# Mutating a nanobody against a Cytophagales toxin

Target, a toxin from Cytophagales: MTKYEMTKRAARDIEDIWDYTVSEWSLNQAEKYTDGLFWCFDSIADGGIEGKPVDHVRPGYKKASYGKHLIFFRVAVSGVIEIIRVLHSSMDIKSRLRDEH

Starting nanobody (VHH): EVQLLESGGGEVQPGGSLRLSCAASGFTVDDSMISWYRQAPGKQREWVSTIDGIDYIQYAESVKGRFTISRDNAKNTLYLQMSSLRAEDTAVYYCAKYERRRRIRNSLGYSWGQGTLVTVKP

Co-folded model of the target and the binder:
């Protein structure tokens, strides 16, 4: 059962986080950190994590956090959760979200 | 076999405190992602808190500052210290172990305990 969908850019974000974490930490750390990210996606989709509105950045978007990253998502008209981006909390969020179409 | 057994529930007055325990077997709490959930009568199950295998801790907004999740690796036990309890905290509290299947991107797999009842009297 699909509980959420993810943009191609979000999938690349996750791959980049994996590569960075393996490089700077370890394979074990990367596995556990990405498990935490996917736990958040599942929890958002199941209604456990509501997220906070970020309408000032992009109308209709919400954010949640895990570790050093922010998870940006929206609720589609169908009710399906769409994971838009997964960005390090230190990044220029407004700039990174402008190109989502 | 993964098993989770919650205990420590009971009746408490508003403003009171309780500590819930979740005794685990069949896995090590040390390196696992384990959560507390609760379900009030007539409501859907609600996430409360999670501790993962790399010690990141998360809380639902409704319990931040009042609840503390922790574990004791020697006893293979997860705890939820609850304080400043309110009537809306009344629920059956469940301990759950998360397992993500690596080949299935959106699969959510939990092993659940049987729950322990917390009643905050009005």
């Amino acid at each position: 059962m699909t509980k959420y969908e993810m943009t191609k850019r979000a999938a690349r974000d996750i791959e980049d986080i994996w590569d960075y974490t393996v490089s700077e930490w370890s394979l074990n750390q990367a596995e556990k950190y990405t498990d935490g990210l996917f736990w958040c996606f599942d929890s958002i989709a199941d209604g456990g994590i509501e997220g906070k509105p970020v309408d000032h950045v992009r109308p209709g978007y919400k954010k949640a956090s895990y570790g050093k990253h922010l998870i940006f998502f929206r609720v589609a008209v169908s009710g399906v959760i769409e994971i838009i981006r997964v960005l390090h909390s230190s990044m220029d969020i407004k700039s990174r979200l402008r190109d989502e179409h | 076999e993964v098993q989770l057994l919650e205990s420590g529930g009971g009746e408490v007055q508003p403003g009171g405190s309780l500590r819930l325990s979740c005794a685990a077997s069949g896995f090590t709490v040390d390196d696992s992602m384990i959560s507390w959930y609760r379900q009030a009568p007539g409501k859907q199950r609600e996430w409360v808190s999670t501790i993962d295998g790399i010690d990141y801790i998360q809380y639902a907004e409704s319990v931040k500052g009042r609840f503390t999740i922790s574990r004791d690796n020697a006893k293979n036990t997860l705890y939820l210290q609850m304080s400043s309890l309110r009537a809306e905290d009344t629920a059956v509290y469940y301990c759950a172990k998360y397992e993500r299947r690596r080949r299935i991107r959106n699969s959510l797999g939990y092993s659940w305990g049987q729950g322990t009842l917390v009643t905050v009297k009005p």

The site comprised a helical stretch of the target from Q29 to D46, the loop residues G48, I49, E50 and K52, and the strand residues S65 and Y66 with neighbouring G67. At the start, binder M33, W47, T50, Q58 and Y98 gathered around target W39, while binder D52, I54 and Y56 in CDR2 covered target K32, Y33, Y66 and G67.

Numbering is sequential along each chain and follows no antibody scheme. All structures and changes in binding were computed, and none was measured.

## CDR2 beside target Y66

Y56I was predicted to improve binding and became the current lead. Isoleucine lay against target Y33, Y66 and G67 just as tyrosine had, suggesting that a compact hydrocarbon was enough for this aromatic patch. Binder Y37 gained a hydrogen bond to target S43, and binder W47 a backbone-to-backbone bond with target G48. Binder Q58 moved from target W39 to Y66, and binder L108 left target D42.

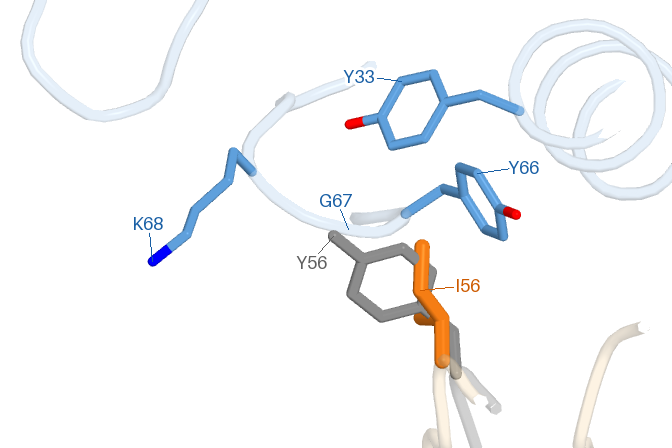
Y56I beside target Y33, Y66 and G67, with the old side chain gray, the new one orange and target residues blue. The close-ups each come from a single predicted structure, whose polar contacts are dashed; the text counts only contacts that most of the models share.

D52F ranked lower than the current lead. The aspartate's hydrogen bond to target Y66 gave way to ring packing against G36, W39 and Y66. The pose shifted, and binder D31, Y37 and W47 lost their bonds to target K32, S43 and G48, respectively. The ring may have been too bulky here.

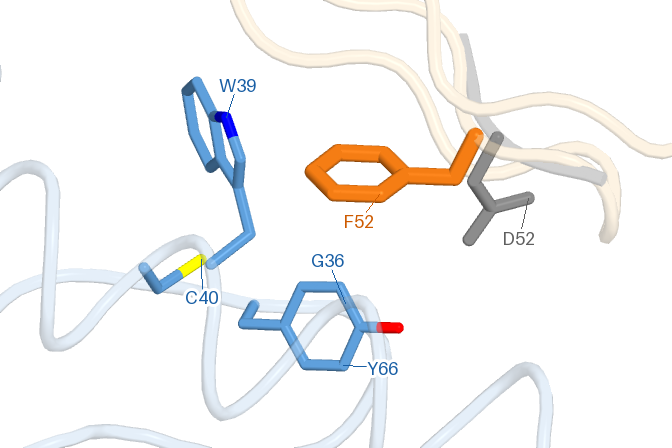
D52F with target G36, W39, C40 and Y66.

## The CDR loops along the target helix

Y98L+R100G+R101L came out about level in the prediction and was not kept. Binder Y98 had touched target F38, W39 and D42, hydrogen-bonding to D42 and the F38 backbone, whereas leucine only grazed W39. Binder positions 100 and 101 lost contact with target F38 and D35, and the pose moved. These CDR3 contacts seemed dispensable, although opposing effects could have cancelled.

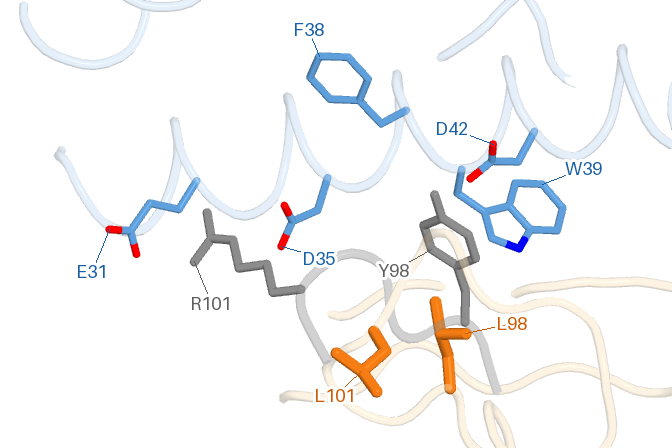
Y98L and R101L with target D35, F38, W39 and D42.

D31W was predicted to impair binding. Tryptophan kept the backbone hydrogen bond to target K32 but added no packing of its own. Binder L108 regained target D42, while the bonds to target S43 and G48 disappeared and binder I54 left target Q29. Removing a negative charge near a lysine may also have been costly.

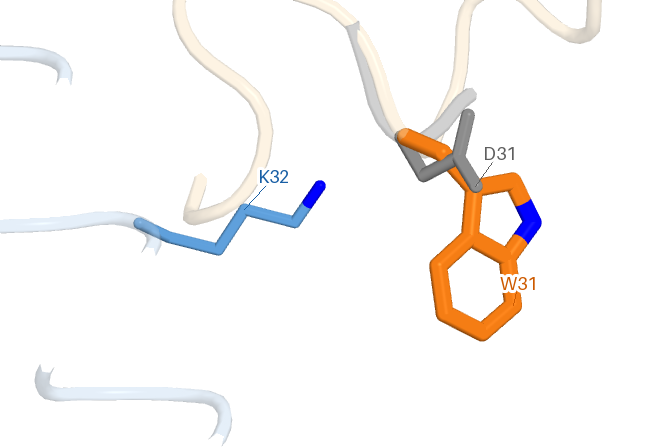
D31W next to target K32.

D31W+D52I+G53W also came out behind. Binder W31 now rested on target Q29 and K32, and W53 covered K32, which glycine had only brushed. Binder I52 exchanged the hydrogen bond to target Y66 for packing on G36, W39 and Y66. As with D52F, the pose shifted and the bonds to target S43 and G48 went, so the added packing apparently did not compensate.

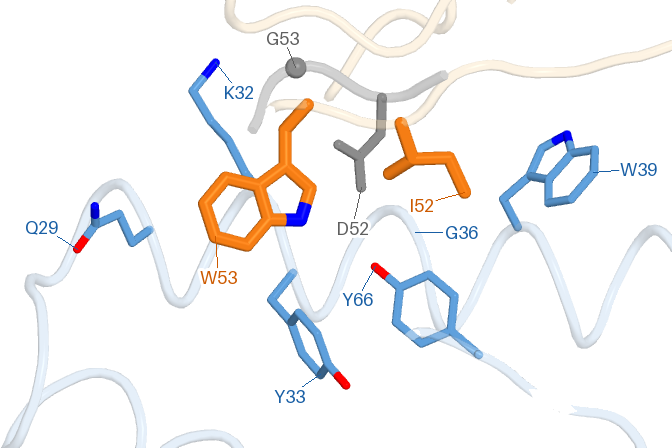
D52I and G53W with target K32, G36, W39 and Y66.

I104G ranked higher and joined Y56I in the current lead. Neither residue at this CDR3 position held a lasting contact with the target, and binder Y110 lost a hydrogen bond to target S43. The contacts did not explain the gain, though glycine may have let the loop relax.

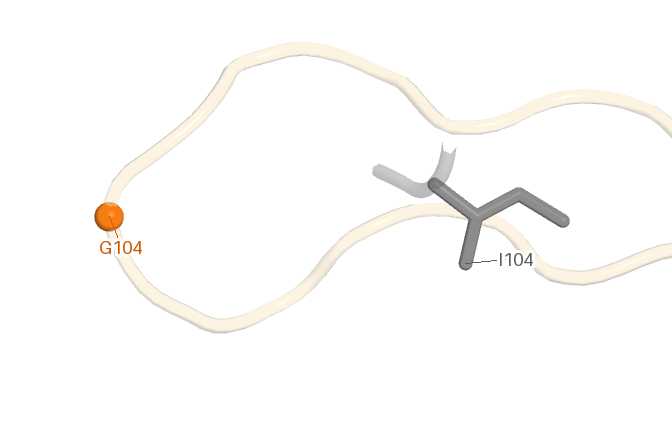
I104G, with the old binder laid onto the new pose and no target residue near enough to draw.

S35L+I54V+R102Y was less likely to bind, by the model. Binder L35 reached target W39 more fully than serine had, but the shorter V54 lost target Y33 while keeping Q29 and K32. R102Y removed a salt bridge to target D35, and hydrogen bonds to target F38, S43 and G48 vanished too. Any of these losses could have outweighed the new packing.

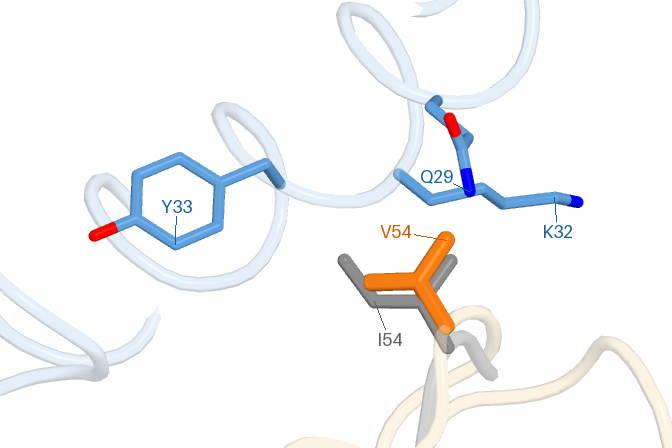
I54V with target Q29, K32 and Y33.

D31E+D52E+I54L ranked far lower. Both glutamates kept the negative charge but lost the hydrogen bonds, binder 31 to target K32 and binder 52 to target Y66. Binder L54 retained the isoleucine's contacts, while binder Y37 and W47 lost their hydrogen bonds. Side-chain length probably mattered at one or both acidic positions.

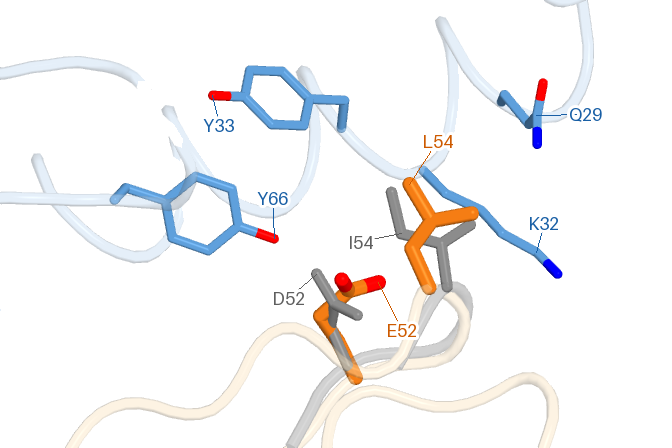
I54L and D52E with target Q29, K32, Y33 and Y66.

R101L alone was predicted to bind worse. Neither arginine nor leucine steadily touched the target, so the contacts offered no explanation. The same mutation had been part of a neutral combination on an earlier lead, hinting that its effect depended on context.

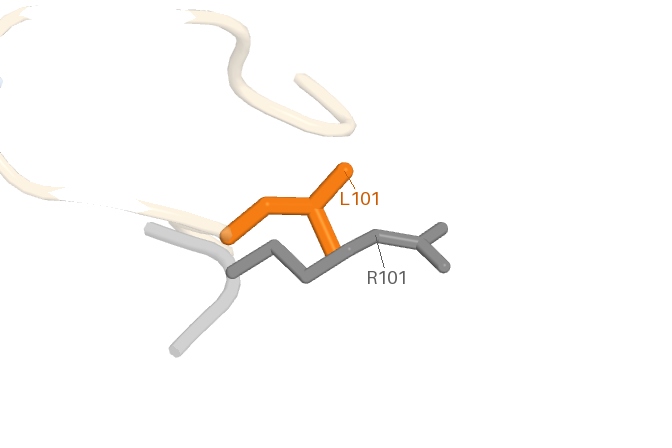
R101L, with no target residue within drawing range.

D31W+D52Y+I56N came out far behind. The model could not place the binder reliably, leaving no new contacts to read. The variant repeated the unfavorable D31W, put another ring at binder position 52, and set a polar amide where I56 had met target Y33, Y66 and G67. Each was a plausible contributor.

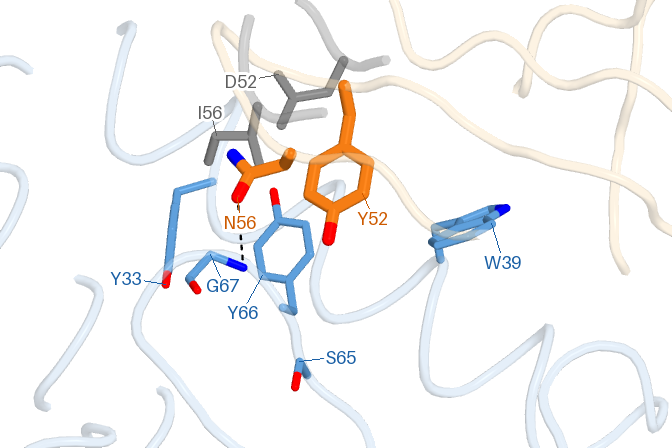
I56N and D52Y with target Y33, W39, Y66 and G67.

## Around target K32 and W39

M33I+I54L+N106G was predicted to bind better and became the current lead. Binder M33 had touched target G36, W39 and Y66, whereas the branched isoleucine sat on D35 and W39. Binder L54 kept target K32 and Y33 but left Q29, and binder position 106 stayed out of contact.

Elsewhere, binder D31 traded its backbone bond to target K32 for a salt bridge, binder D52 added packing on target Y66, and binder Q58 returned to target W39. Binder Y37 lost its bonds to target W39 and S43, so these were evidently not essential. The overall fit may have improved, but no single mutation could be credited.

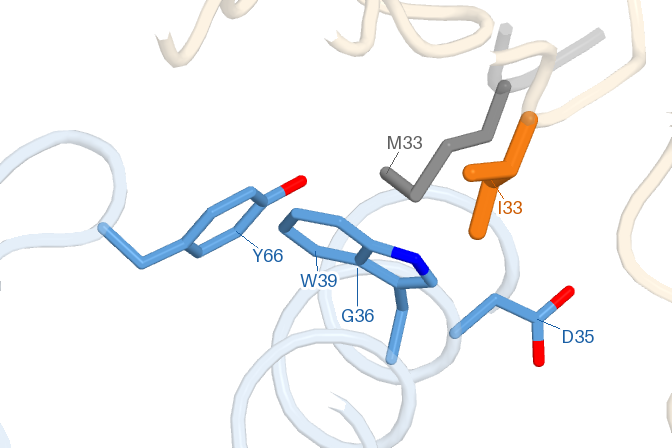
M33I with target D35, G36, W39 and Y66.

I34V+G53M+Y98L came out ahead in the prediction, and all three mutations were carried forward. Binder M53 lay against target K32, plausibly matching the hydrocarbon part of the lysine in a way glycine could not. Binder L98 gave up target D42 and most contact with W39, while binder position 34 made no steady contact either way. Binder Q58 gained target C40 and I49, binder E61 gained target E50, and binder R100 left target F38. Gains around CDR2 may have outweighed the losses in CDR3.

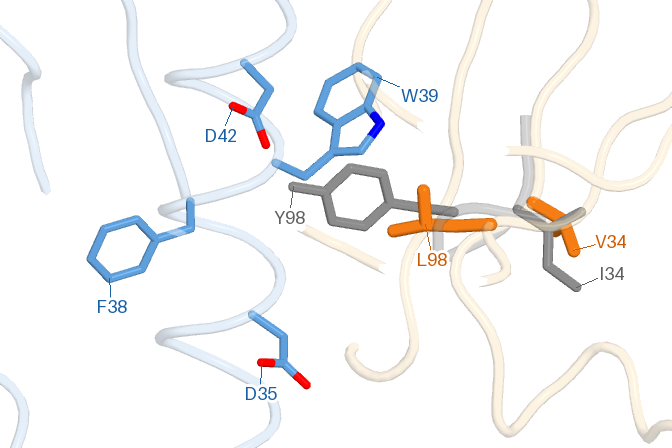
Y98L and I34V with target D35, F38, W39 and D42.

R105K+S107N+Y110F ranked lower. Binder positions 105 and 107 had no lasting target contact before or after. Phenylalanine lacked the hydroxyl of binder Y110 and lost its hydrogen bond to target W39, and the salt bridge from binder E61 to target K52 also broke. These polar losses were the likeliest cause.

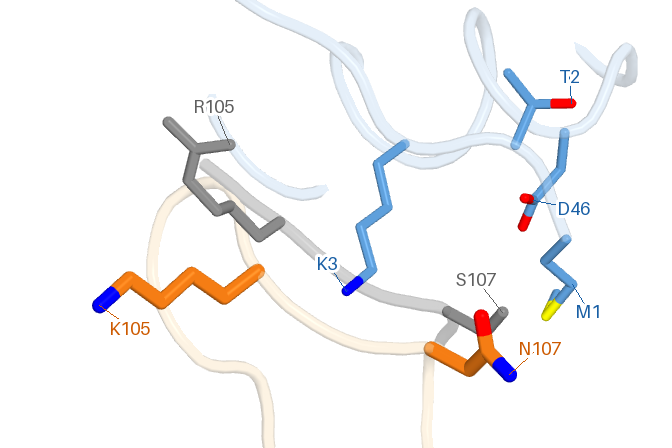
S107N and R105K with target M1, T2, K3 and D46.

## The aromatic surface of target Y33, W39 and Y66

I33N+Q58T+L108V was predicted to impair binding severely. Binder N33 scarcely reached target W39, where isoleucine had packed. The shorter T58 touched target Y66 but lost the glutamine's contacts with W39, C40 and I49 and its hydrogen bond to the S65 backbone. Binder V108 left target D42, and binder E61 lost target E50 and K52. Much of the support around W39 appeared to have gone at once.

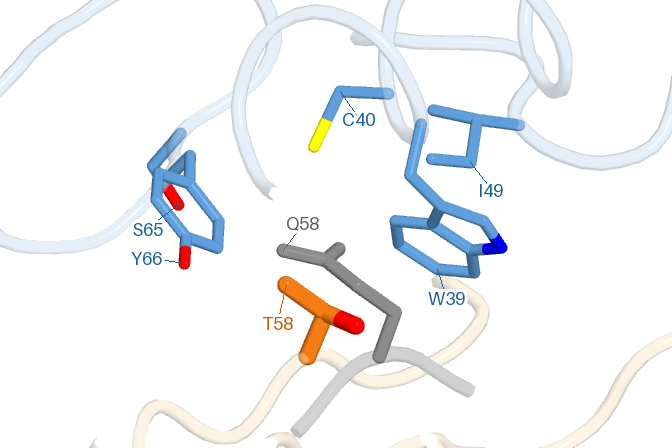
Q58T with target W39, C40, I49, S65 and Y66.

I33Q+L54H+S107H was far less likely to bind, by the model, and yielded no trustworthy pose. Binder I33 had covered target D35 and W39, and binder L54 target Q29, K32 and Y33, while binder S107 had no steady contact. Making two hydrophobic contacts polar probably hurt, although neither change was isolated.

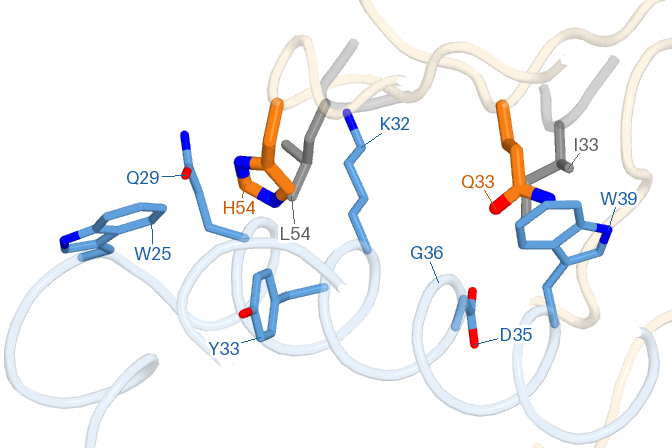
L54H and I33Q with target Q29, K32, Y33, D35 and W39.

S35D+I56E+L108I fell far behind the current lead, again without a reliable placement. One acid replaced binder S35 at the edge of target W39, and another replaced binder I56 against target Y33, Y66 and G67. Burying charges beside aromatic rings was a likely penalty. The effect of altering binder L108, which had touched target D42, could not be separated.

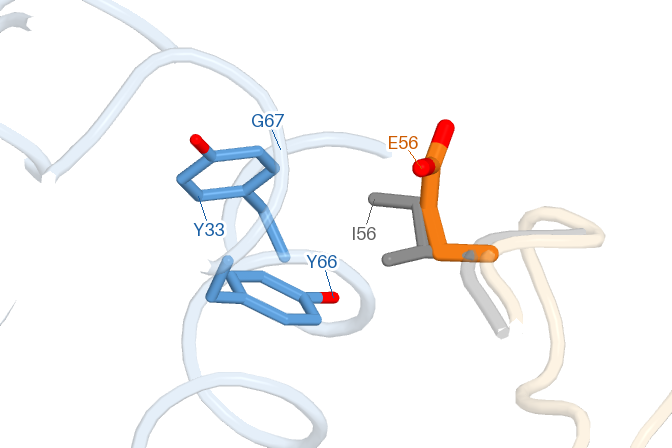
I56E with target Y33, Y66 and G67, the variant laid onto the earlier design's pose.

## The whole interface

The best design carried M33I+I34V+G53M+I54L+Y56I+Y98L+I104G+N106G. It ranked far higher than the start, and its interface was predicted with confidence.

Final nanobody: EVQLLESGGGEVQPGGSLRLSCAASGFTVDDSIVSWYRQAPGKQREWVSTIDMLDIIQYAESVKGRFTISRDNAKNTLYLQMSSLRAEDTAVYYCAKLERRRRGRGSLGYSWGQGTLVTVKP

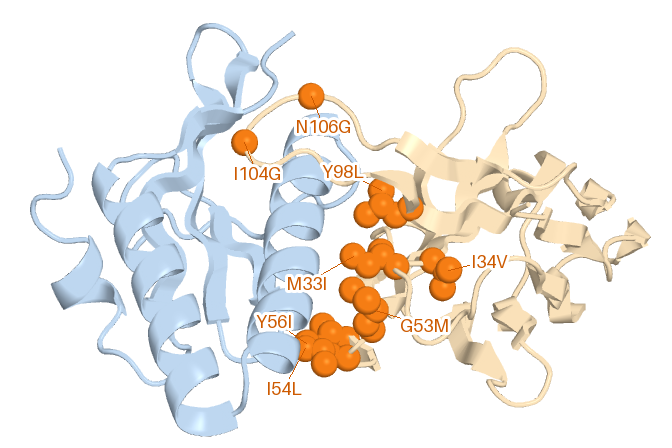
The final complex, with the target pale blue, the binder pale orange and side chains that differ from the start as orange spheres.

The predictions favored aliphatic side chains on the helix and its neighbouring rings: binder I33 on target W39, M53 on target K32, L54 on target Q29, K32 and Y33, and I56 on target Y33, Y66 and G67. Among these, only I56 was introduced alone. Binder W47 and T50 completed the packing around target W39, and binder L108 met target D42.

They also favored keeping well-placed polar groups: binder D52 bonded to target Y66, binder Q58 to the target S65 backbone, binder Y110 to target W39, and binder E61 paired with target K52. Away from the contacts, they preferred glycine at binder position 104 and arginine over leucine at 101.

On the binder, the predictions argued against tryptophan at 31 and against replacing D52, since every variant that did so ranked lower. Less directly, because the evidence came from combinations, they argued against polar or charged residues at 33, 54 and 56, shortening Q58, and removing the Y110 hydroxyl.